Interviewer: The target is a bacterial BrnT family toxin: MDVYFILNGVTFVWNDEKARINPQNYNGVTFQQATEAFFDPFLVVVDASRNGEARDAVIGLDKRWNLLYVVYIEREKDIIRLISARKATRKEREYYES

The starting antibody Fv, numbered sequentially along each chain, is: VH: QVQLQESGPGLVAPSQSLSITCTVSGFSLTSNNVNWVRQPPGKGLEWLGMILPLSITGYNSALKSRLSISKDNSKSQVFLKMNSLHTDDTARYYCARFSRNGKDYWGQGTTLTVSS VL: DIVLTQSPASLSASVGETVTITCRASGNINNRLAWYQQKQGKSPQLLVYYASNLDDGVPSRFSGSGSGTQYSLKINSLQPEDFGSYYCQHYGSMLFTFGGGTKLEIK

A model of the two together, with the target as the first chain:
Amino acid sequence: MDVYFILNGVTFVWNDEKARINPQNYNGVTFQQATEAFFDPFLVVVDASRNGEARDAVIGLDKRWNLLYVVYIEREKDIIRLISARKATRKEREYYES
Amino acid sequence: QVQLQESGPGLVAPSQSLSITCTVSGFSLTSNNVNWVRQPPGKGLEWLGMILPLSITGYNSALKSRLSISKDNSKSQVFLKMNSLHTDDTARYYCARFSRNGKDYWGQGTTLTVSS
Amino acid sequence: DIVLTQSPASLSASVGETVTITCRASGNINNRLAWYQQKQGKSPQLLVYYASNLDDGVPSRFSGSGSGTQYSLKINSLQPEDFGSYYCQHYGSMLFTFGGGTKLEIK
């Protein structure tokens, strides 16, 4: 089931079950928290494609200054589908800070 | 080399609209922010707004009702539109890429004069 | 919105002196503050980011400090090329703000 969430006029969508599982797999990071990273003025977009499926990820800070790695797909009409979210690794932080 | 270059009309009458284009090279608009800043003659810097890689925009709250920022990723262009111009909008207009780690890049700026 | 108050608005000093410019934020900005120098007729140039990190190529006589709501830019052993205007800048979620500026004149 798709869940729609609006923040700062931007529409996010995600699968309900993936959202429930994500904090269990990734140290409590929620999809609602992950939406905040898209408003980091210094966010970086990186390729996150796998298994032949084209995907991107945002590396950006949430409102509490945690650096997140958020896999997403852009949909028509400025809708952003969240796929997974976690804290950035040391290498990803170094890239973000470079 | 990273470069930003502004182009605009130079002179516009009051109550009309401004349209300024920022053409960028050396970086991708799909991965980087662009900001608009203006400076009236002899005065300080005023941030106008920004556009992020996913086309998310933010605006100076005092000017928000008159501003629109958009981009064309394939042409490497960012557009500033400002409606209902006043003589007080006379300024040098810059586009810039801000970076948290000190690699900011600014255009040379373009002067807009609002006068009858 | 965060408001940045710079002081002083203008400052005169002699070569070799040490000067300090301050920037006060209307709320806690957690070191999301930059300092810019602007020479007459030129685009602004970044000096300091994240409150205290010098940008590449900036002379070590410049230093930034502060936390919370209170920040400073210090210039040790002032040189003739330091003449110009200085701005603090805050960045947050979808927002940048500049301070009102400080004009530094060298006697």

Designer: Every structure here is modelled, so each effect on binding is a prediction, not a measurement.

Interviewer: With H: and L: marking the binder's heavy and light chains, and target residues unprefixed, would leucine in place of H:Asn33 loosen the binder's grip?

Designer: Yes, its grip is predicted to loosen. In CDR-H1, the asparagine hydrogen-bonds to the backbone of Pro41. Leucine rests against that proline but has no polar group to make the bond, which probably explains the decline. H:Leu54 also loses contact with Glu74. Asparagine stays.

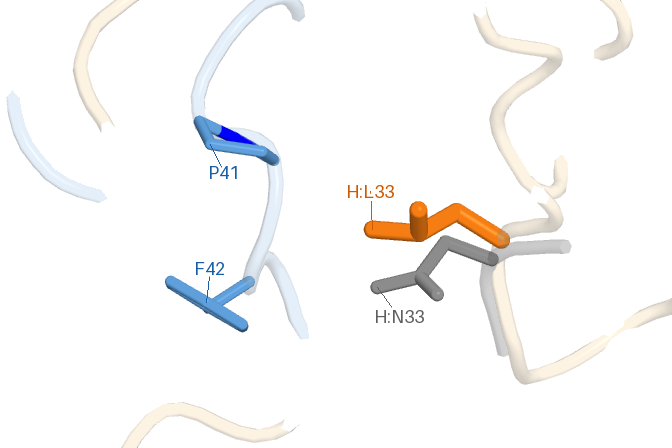
Leucine in place of H:Asn33 near Pro41 and Phe42, with the old side chain gray, the new one orange and target residues blue. Throughout, dashed lines are the polar contacts of just the one model drawn; the text follows the consensus of the predictions, so the two can differ.

Interviewer: Would you expect valine in place of H:Leu54 to help engage the target?

Designer: No, predicted engagement seems unaffected. This CDR-H2 leucine lies against Phe38, Tyr72 and Glu74. The shorter valine keeps Tyr72 and trades the others for Leu43, apparently an even exchange. Leucine remains.

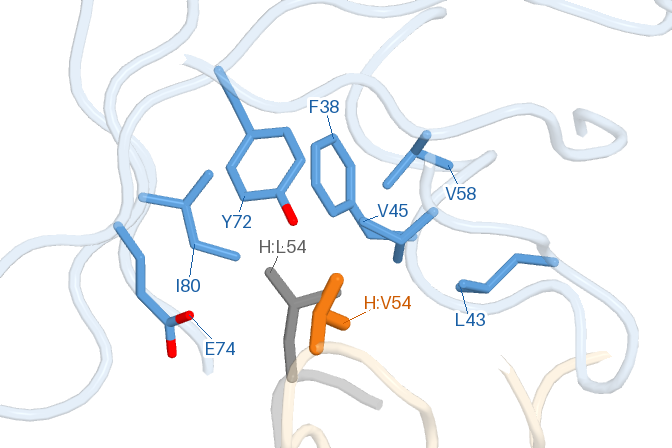
Valine in place of H:Leu54, with target residues including Phe38, Leu43, Tyr72 and Glu74.

Interviewer: What would you anticipate from aspartate in place of H:Arg100?

Designer: Essentially no change in predicted binding. The CDR-H3 arginine touches Phe42 and Tyr96 and forms a salt bridge with Glu97, while aspartate keeps only Phe42. Since even reversing the charge is tolerated, that bridge seems to contribute little. The swap is not adopted.

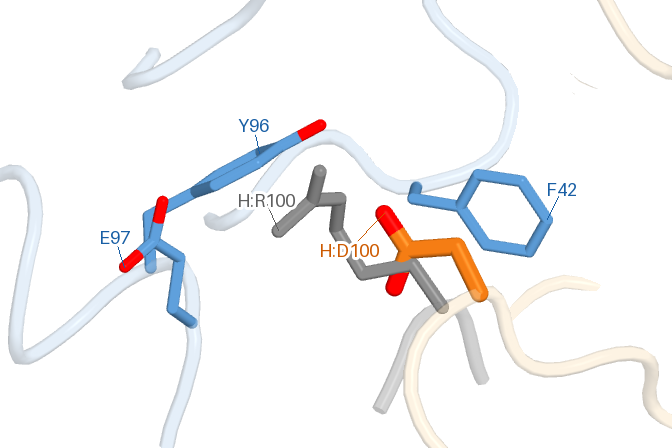
Aspartate in place of H:Arg100, with Phe42, Tyr96 and Glu97.

Interviewer: True or false: with phenylalanine in place of L:Met94, the binder no longer binds as well.

Designer: False; it is predicted to bind better. The CDR-L3 methionine sits against Phe39, and their backbones share a hydrogen bond. Phenylalanine keeps both interactions and also reaches Asn8, so its broad, rigid ring may cover this surface more fully. This mutant becomes the best design so far.

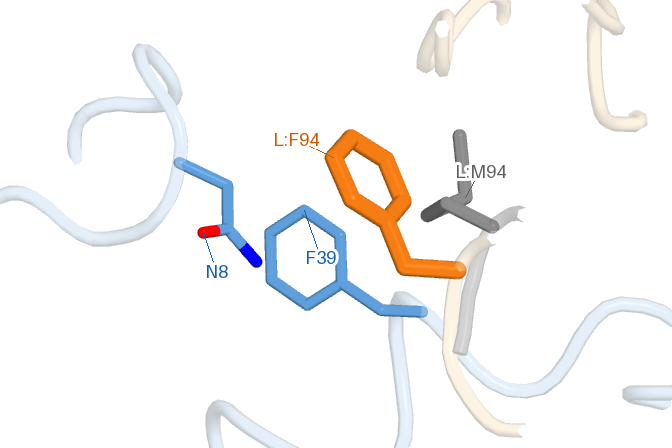
Phenylalanine in place of L:Met94, with Asn8 and Phe39.

Interviewer: Is it correct that leucine in place of H:Ile56 outperforms that design?

Designer: Incorrect; predicted performance is on par. Both side chains nestle from CDR-H2 against the hydrophobic Val10, Phe38 and Phe39, and leucine adds Ile80. Elsewhere, H:Leu54 gains Val45 and L:Phe94 gains Glu36, but L:Phe94 loses Asn8 and its backbone bond to Phe39. These changes may cancel out. Isoleucine stays.

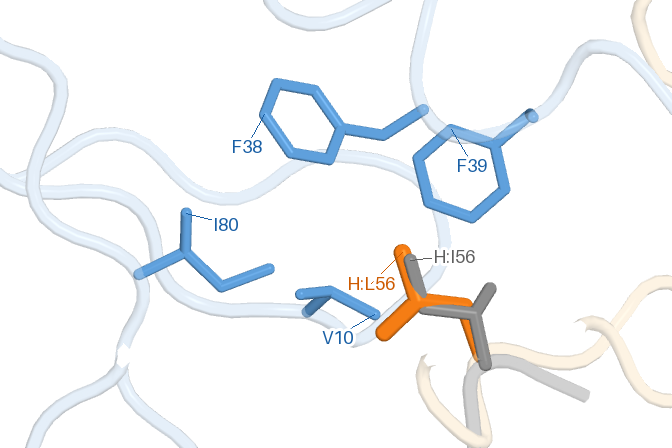
Leucine in place of H:Ile56, with Val10, Phe38, Phe39 and Ile80.

Interviewer: Would methionine in place of H:Ser99 cost the binder any grip?

Designer: No, the modelled grip stays the same. This CDR-H3 serine only grazes Phe42, and the longer methionine does no more, so its extra hydrophobic surface seems to go unused. Serine is retained.

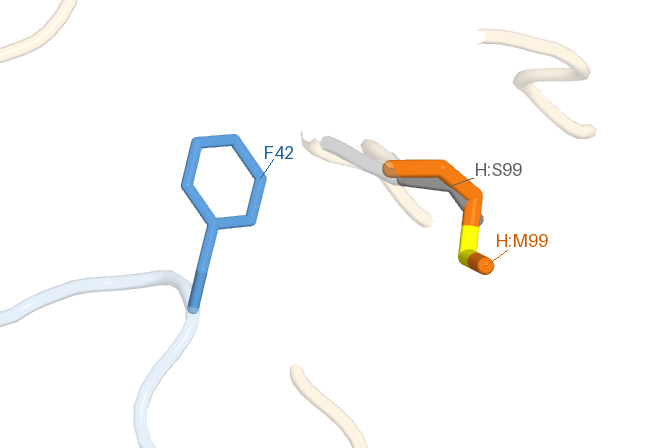
Methionine in place of H:Ser99, with Phe42.

Interviewer: Should phenylalanine in place of H:Ile56 help engagement?

Designer: No, engagement looks unchanged in the prediction. Like leucine, the ring keeps Val10, Phe38 and Phe39 and adds Ile80. This patch appears to accept several hydrophobic shapes without rewarding extra bulk, and isoleucine remains.

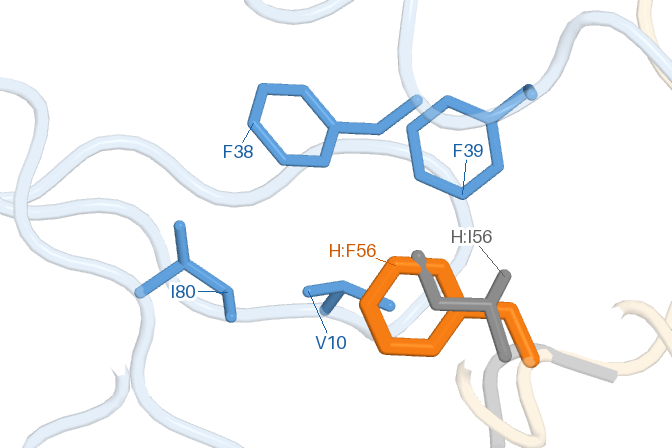
Phenylalanine in place of H:Ile56, with Val10, Phe38, Phe39 and Ile80.

Interviewer: What outcome would you anticipate for leucine in place of H:Asn101?

Designer: A predicted decline. In the best design so far, this CDR-H3 asparagine hydrogen-bonds to the backbone of Ser98, the target's last residue. Leucine merely leans on Glu97 and Ser98, and H:Arg100 loses a bond it has by now to the Tyr96 backbone. A greasy side chain probably suits this polar end poorly, so asparagine stays.

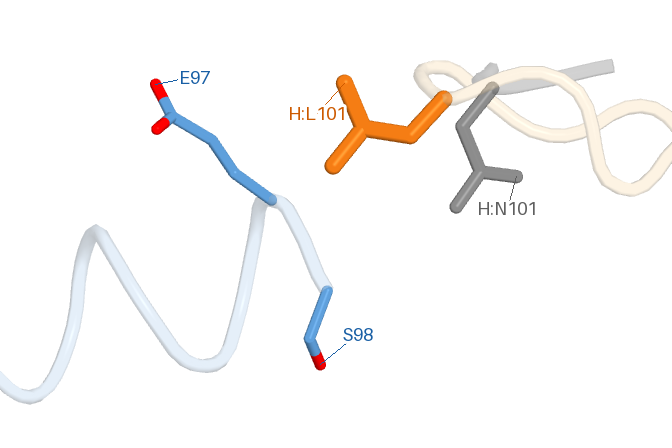
Leucine in place of H:Asn101, with Glu97 and Ser98.

Interviewer: True or false: aspartate in place of L:Tyr91 leaves the binder worse off than the best design so far.

Designer: False; it is expected to bind just as well. The CDR-L3 tyrosine contacts Phe42, and so does the small, charged aspartate, which suggests an aromatic ring is not essential here. With nothing gained, tyrosine is kept.

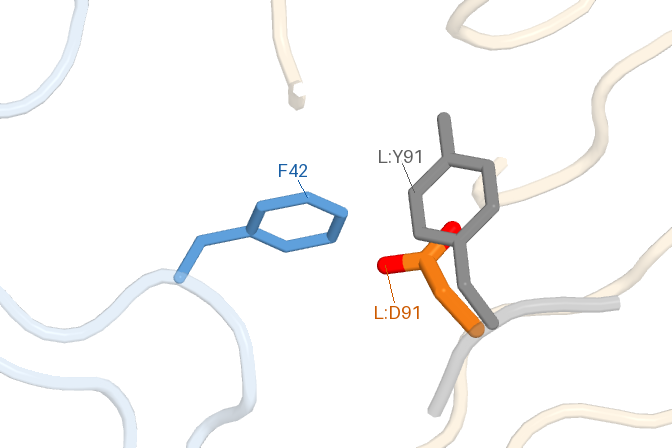
Aspartate in place of L:Tyr91, with Phe42.

Interviewer: Is it correct that glutamine in place of H:Asn101 beats the best design so far?

Designer: Incorrect; the two are on par in the predictions. Glutamine touches Glu97 and Ser98 and moves the hydrogen bond from the backbone of Ser98 to that of Glu97, while L:Phe94 loses its backbone bond to Phe39. Set beside leucine, this suggests the amide matters more than its exact partner. Asparagine remains.

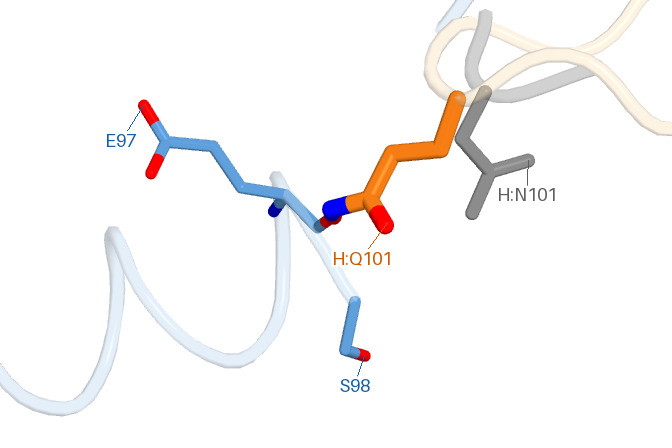
Glutamine in place of H:Asn101, with Glu97 and Ser98.

Interviewer: Would a mutant with threonine in place of H:Pro53 lose grip?

Designer: Yes, the computed grip loosens. Proline sits against Leu43, whereas threonine only brushes Leu43 and Val45. Other contacts disappear too: H:Leu52 with Pro41, H:Ile56 with Phe38, and H:Phe98 with Phe42. Proline's ring restricts the backbone and may hold CDR-H2 in a shape that positions its neighbours. It stays.

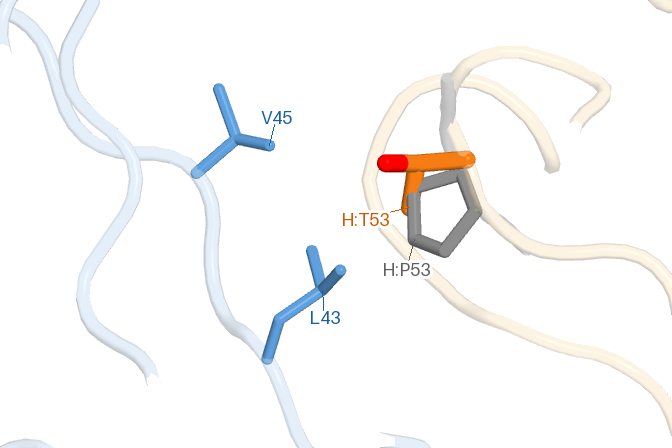
Threonine in place of H:Pro53, with Leu43 and Val45.

Interviewer: Would you expect tryptophan in place of H:Pro53 to help?

Designer: No, it is predicted to hinder engagement severely. Tryptophan reaches beyond Leu43 to Phe38, Val45 and Val58, but the binder shifts on the target. H:Leu54 gains Ile80 and H:Asn101 gains Glu97, yet H:Leu52 loses Phe39 and Pro41, and H:Leu54 loses Phe38. Its bulk probably adds crowding to the loss of proline's rigidity, so the swap is dropped.

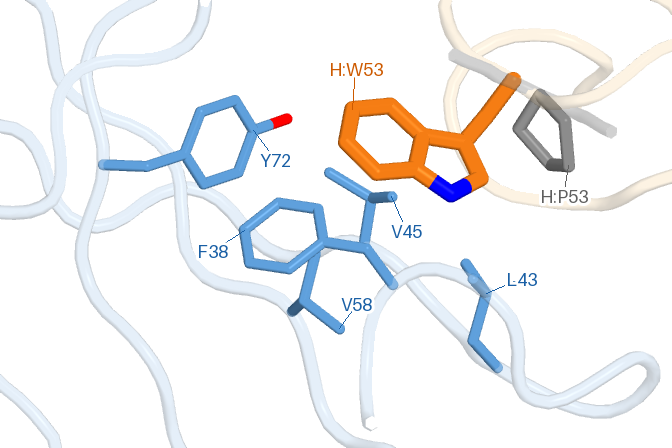
Tryptophan in place of H:Pro53, with Phe38, Leu43, Val45, Val58 and Tyr72.

Interviewer: What would you anticipate with aspartate in place of L:Ser93?

Designer: An improvement in predicted binding. This CDR-L3 serine skims Glu36, Phe39, Pro41 and Lys63, and aspartate skims only Lys63. Attraction to the positive lysine is plausible, but no salt bridge appears, and the contacts alone don't explain the gain. Aspartate joins L:Phe94 in the best design so far.

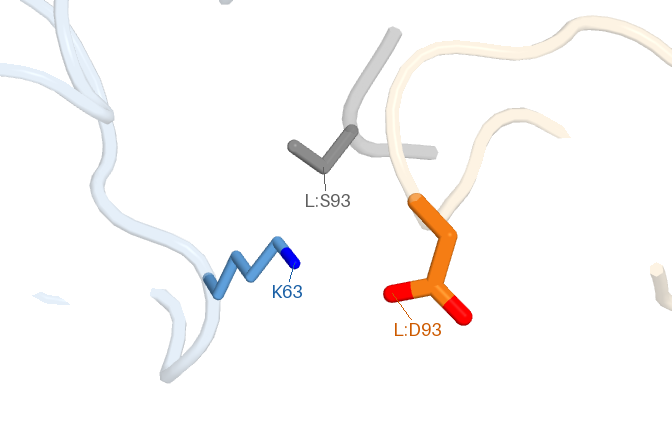
Aspartate in place of L:Ser93 near Lys63, with the old binder laid onto the new pose.

Interviewer: True or false: with tyrosine in place of H:Leu52, the binder falls short of that design.

Designer: True, it is modelled to bind less well. The CDR-H2 leucine rests on Phe39 and Pro41. Tyrosine keeps those, adds Asp40 and Leu43, and hydrogen-bonds to the Phe39 backbone, but H:Ile56 loses Phe38. The larger ring may win its contacts at the expense of the loop's overall fit. Leucine is retained.

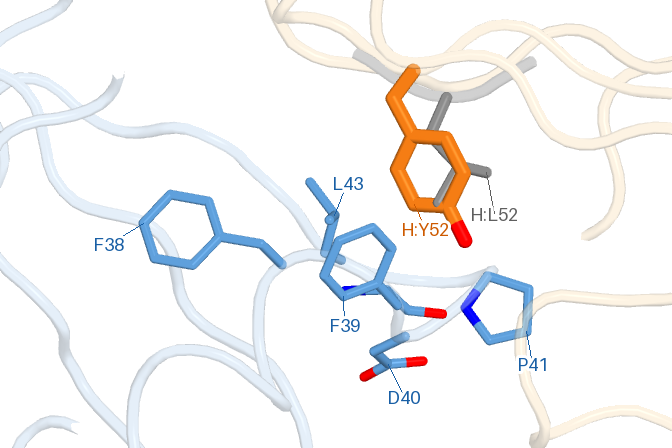
Tyrosine in place of H:Leu52, with Phe38, Phe39, Asp40, Pro41 and Leu43.

Interviewer: Is it correct that glutamine in place of H:Ser31 outperforms the best design so far?

Designer: Correct; it comes out ahead in the prediction. This CDR-H1 serine has no lasting contact with the target. Glutamine lies against Val45, in a strand, and hydrogen-bonds to its backbone. The longer side chain seems to span a gap and deliver an amide to an available backbone group. This swap is carried forward too.

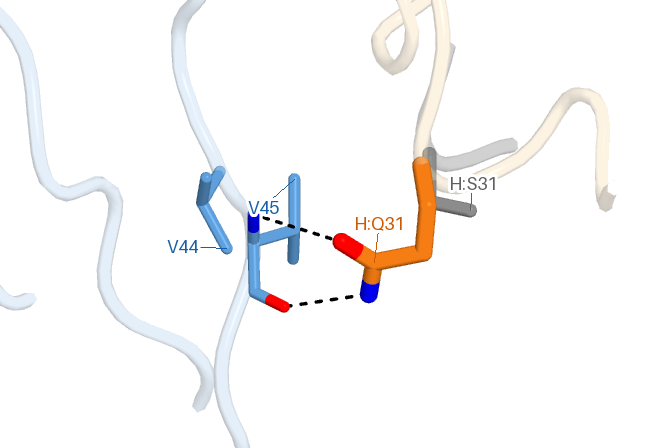
Glutamine in place of H:Ser31, with Val44 and Val45.

Interviewer: Would lysine in place of H:Asn33 weaken the grip?

Designer: Yes, the predicted grip loosens sharply. Asparagine bonds to the Pro41 backbone, but with lysine the binder has no reliable modelled placement, so I can't describe new contacts. Taken with leucine, this suggests the spot needs a compact, neutral hydrogen-bonding group. Asparagine stays.

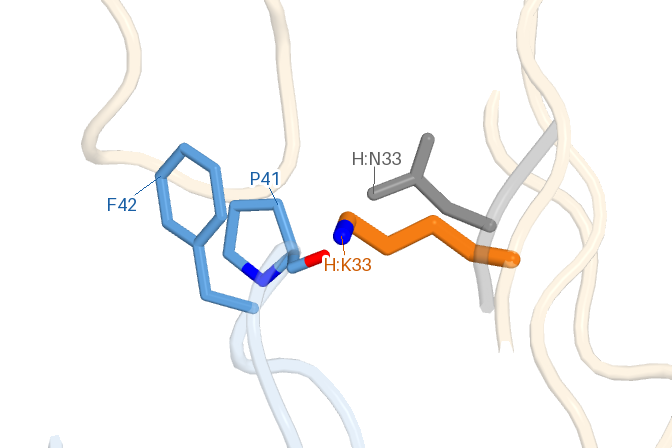
Lysine in place of H:Asn33, with Pro41 and Phe42.

Interviewer: Would you expect phenylalanine in place of L:Gly92 to aid engagement?

Designer: No, computed engagement is about the same. The CDR-L3 glycine makes no consistent contact, and phenylalanine reaches Trp65. However, L:Tyr91 exchanges Pro41 and a bond to the Phe39 backbone for Phe42, while L:Phe94 exchanges Asn8 for Asp40 and Pro41. That reshuffling may offset the new aromatic contact. Glycine remains.

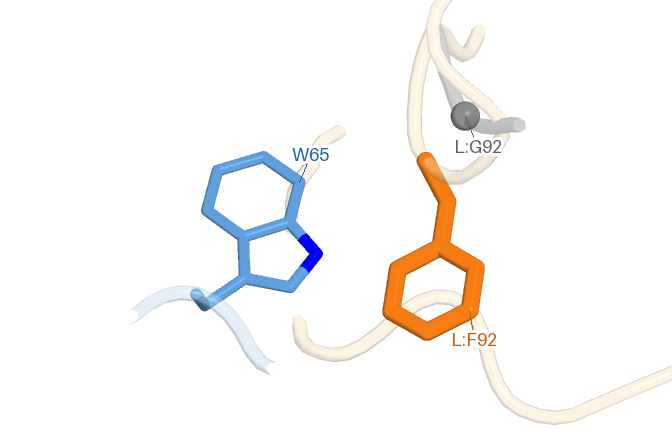
Phenylalanine in place of L:Gly92 near Trp65, with the old binder laid onto the new pose.

Interviewer: And what would you anticipate from lysine in place of H:Arg100?

Designer: Essentially no predicted change. Arginine now touches Phe42 and Tyr96 and bonds to both backbones. Lysine keeps all this except the Phe42 bond, while L:Phe94 picks up Glu36 and Lys63. As with aspartate, the position appears tolerant. Arginine is kept.

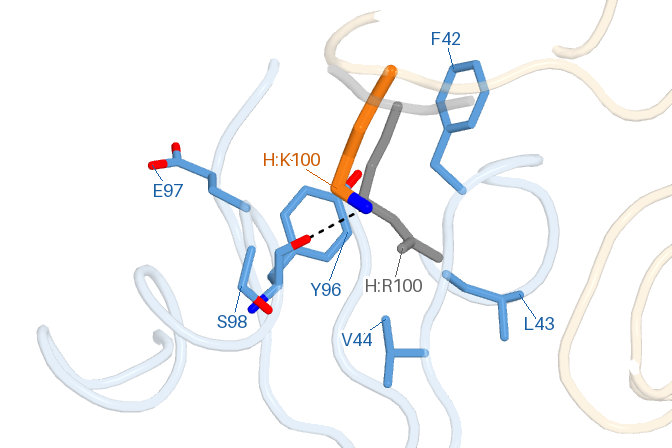
Lysine in place of H:Arg100, with target residues including Phe42, Tyr96 and Glu97.

Interviewer: Which design is best overall?

Designer: The one combining L:Phe94, L:Asp93 and H:Gln31. It is predicted to bind far better than the start, with a confidently modelled interface. Its sequence is: VH: QVQLQESGPGLVAPSQSLSITCTVSGFSLTQNNVNWVRQPPGKGLEWLGMILPLSITGYNSALKSRLSISKDNSKSQVFLKMNSLHTDDTARYYCARFSRNGKDYWGQGTTLTVSS VL: DIVLTQSPASLSASVGETVTITCRASGNINNRLAWYQQKQGKSPQLLVYYASNLDDGVPSRFSGSGSGTQYSLKINSLQPEDFGSYYCQHYGDFLFTFGGGTKLEIK

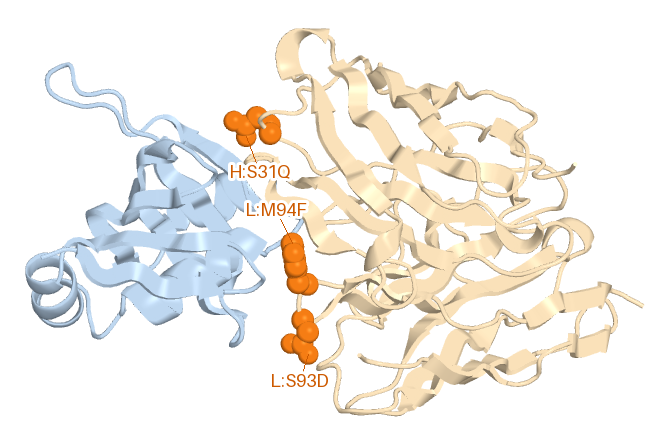
The whole final complex, with the target pale blue, the binder pale orange and side chains that differ from the start as orange spheres.

Interviewer: What does this target want from a binder?

Designer: The predictions favor hydrophobic cover from Phe38 through Leu43. H:Met50, H:Leu52, H:Phe98 and L:Phe96 gather around Pro41 and Phe42, H:Leu54 and H:Ile56 meet Phe38, and rigid H:Pro53 sits against Leu43. An aromatic ring suits L:94, beside Phe39 and Asn8, and aspartate suits L:93, near Lys63.

They also favor amides that reach the target's backbone: H:Asn33 at Pro41 and H:Gln31 at Val45. An amide fares better than leucine at H:101 too, although it shows no steady contact in the final model. H:54, H:56, H:99, H:100, L:91 and L:92 tolerate the swaps tried without benefiting.

The predictions argue against leucine or lysine at H:33, against replacing H:Pro53, especially with something bulky, and against tyrosine at H:52. Added contacts seem worthwhile only when the surrounding fit survives.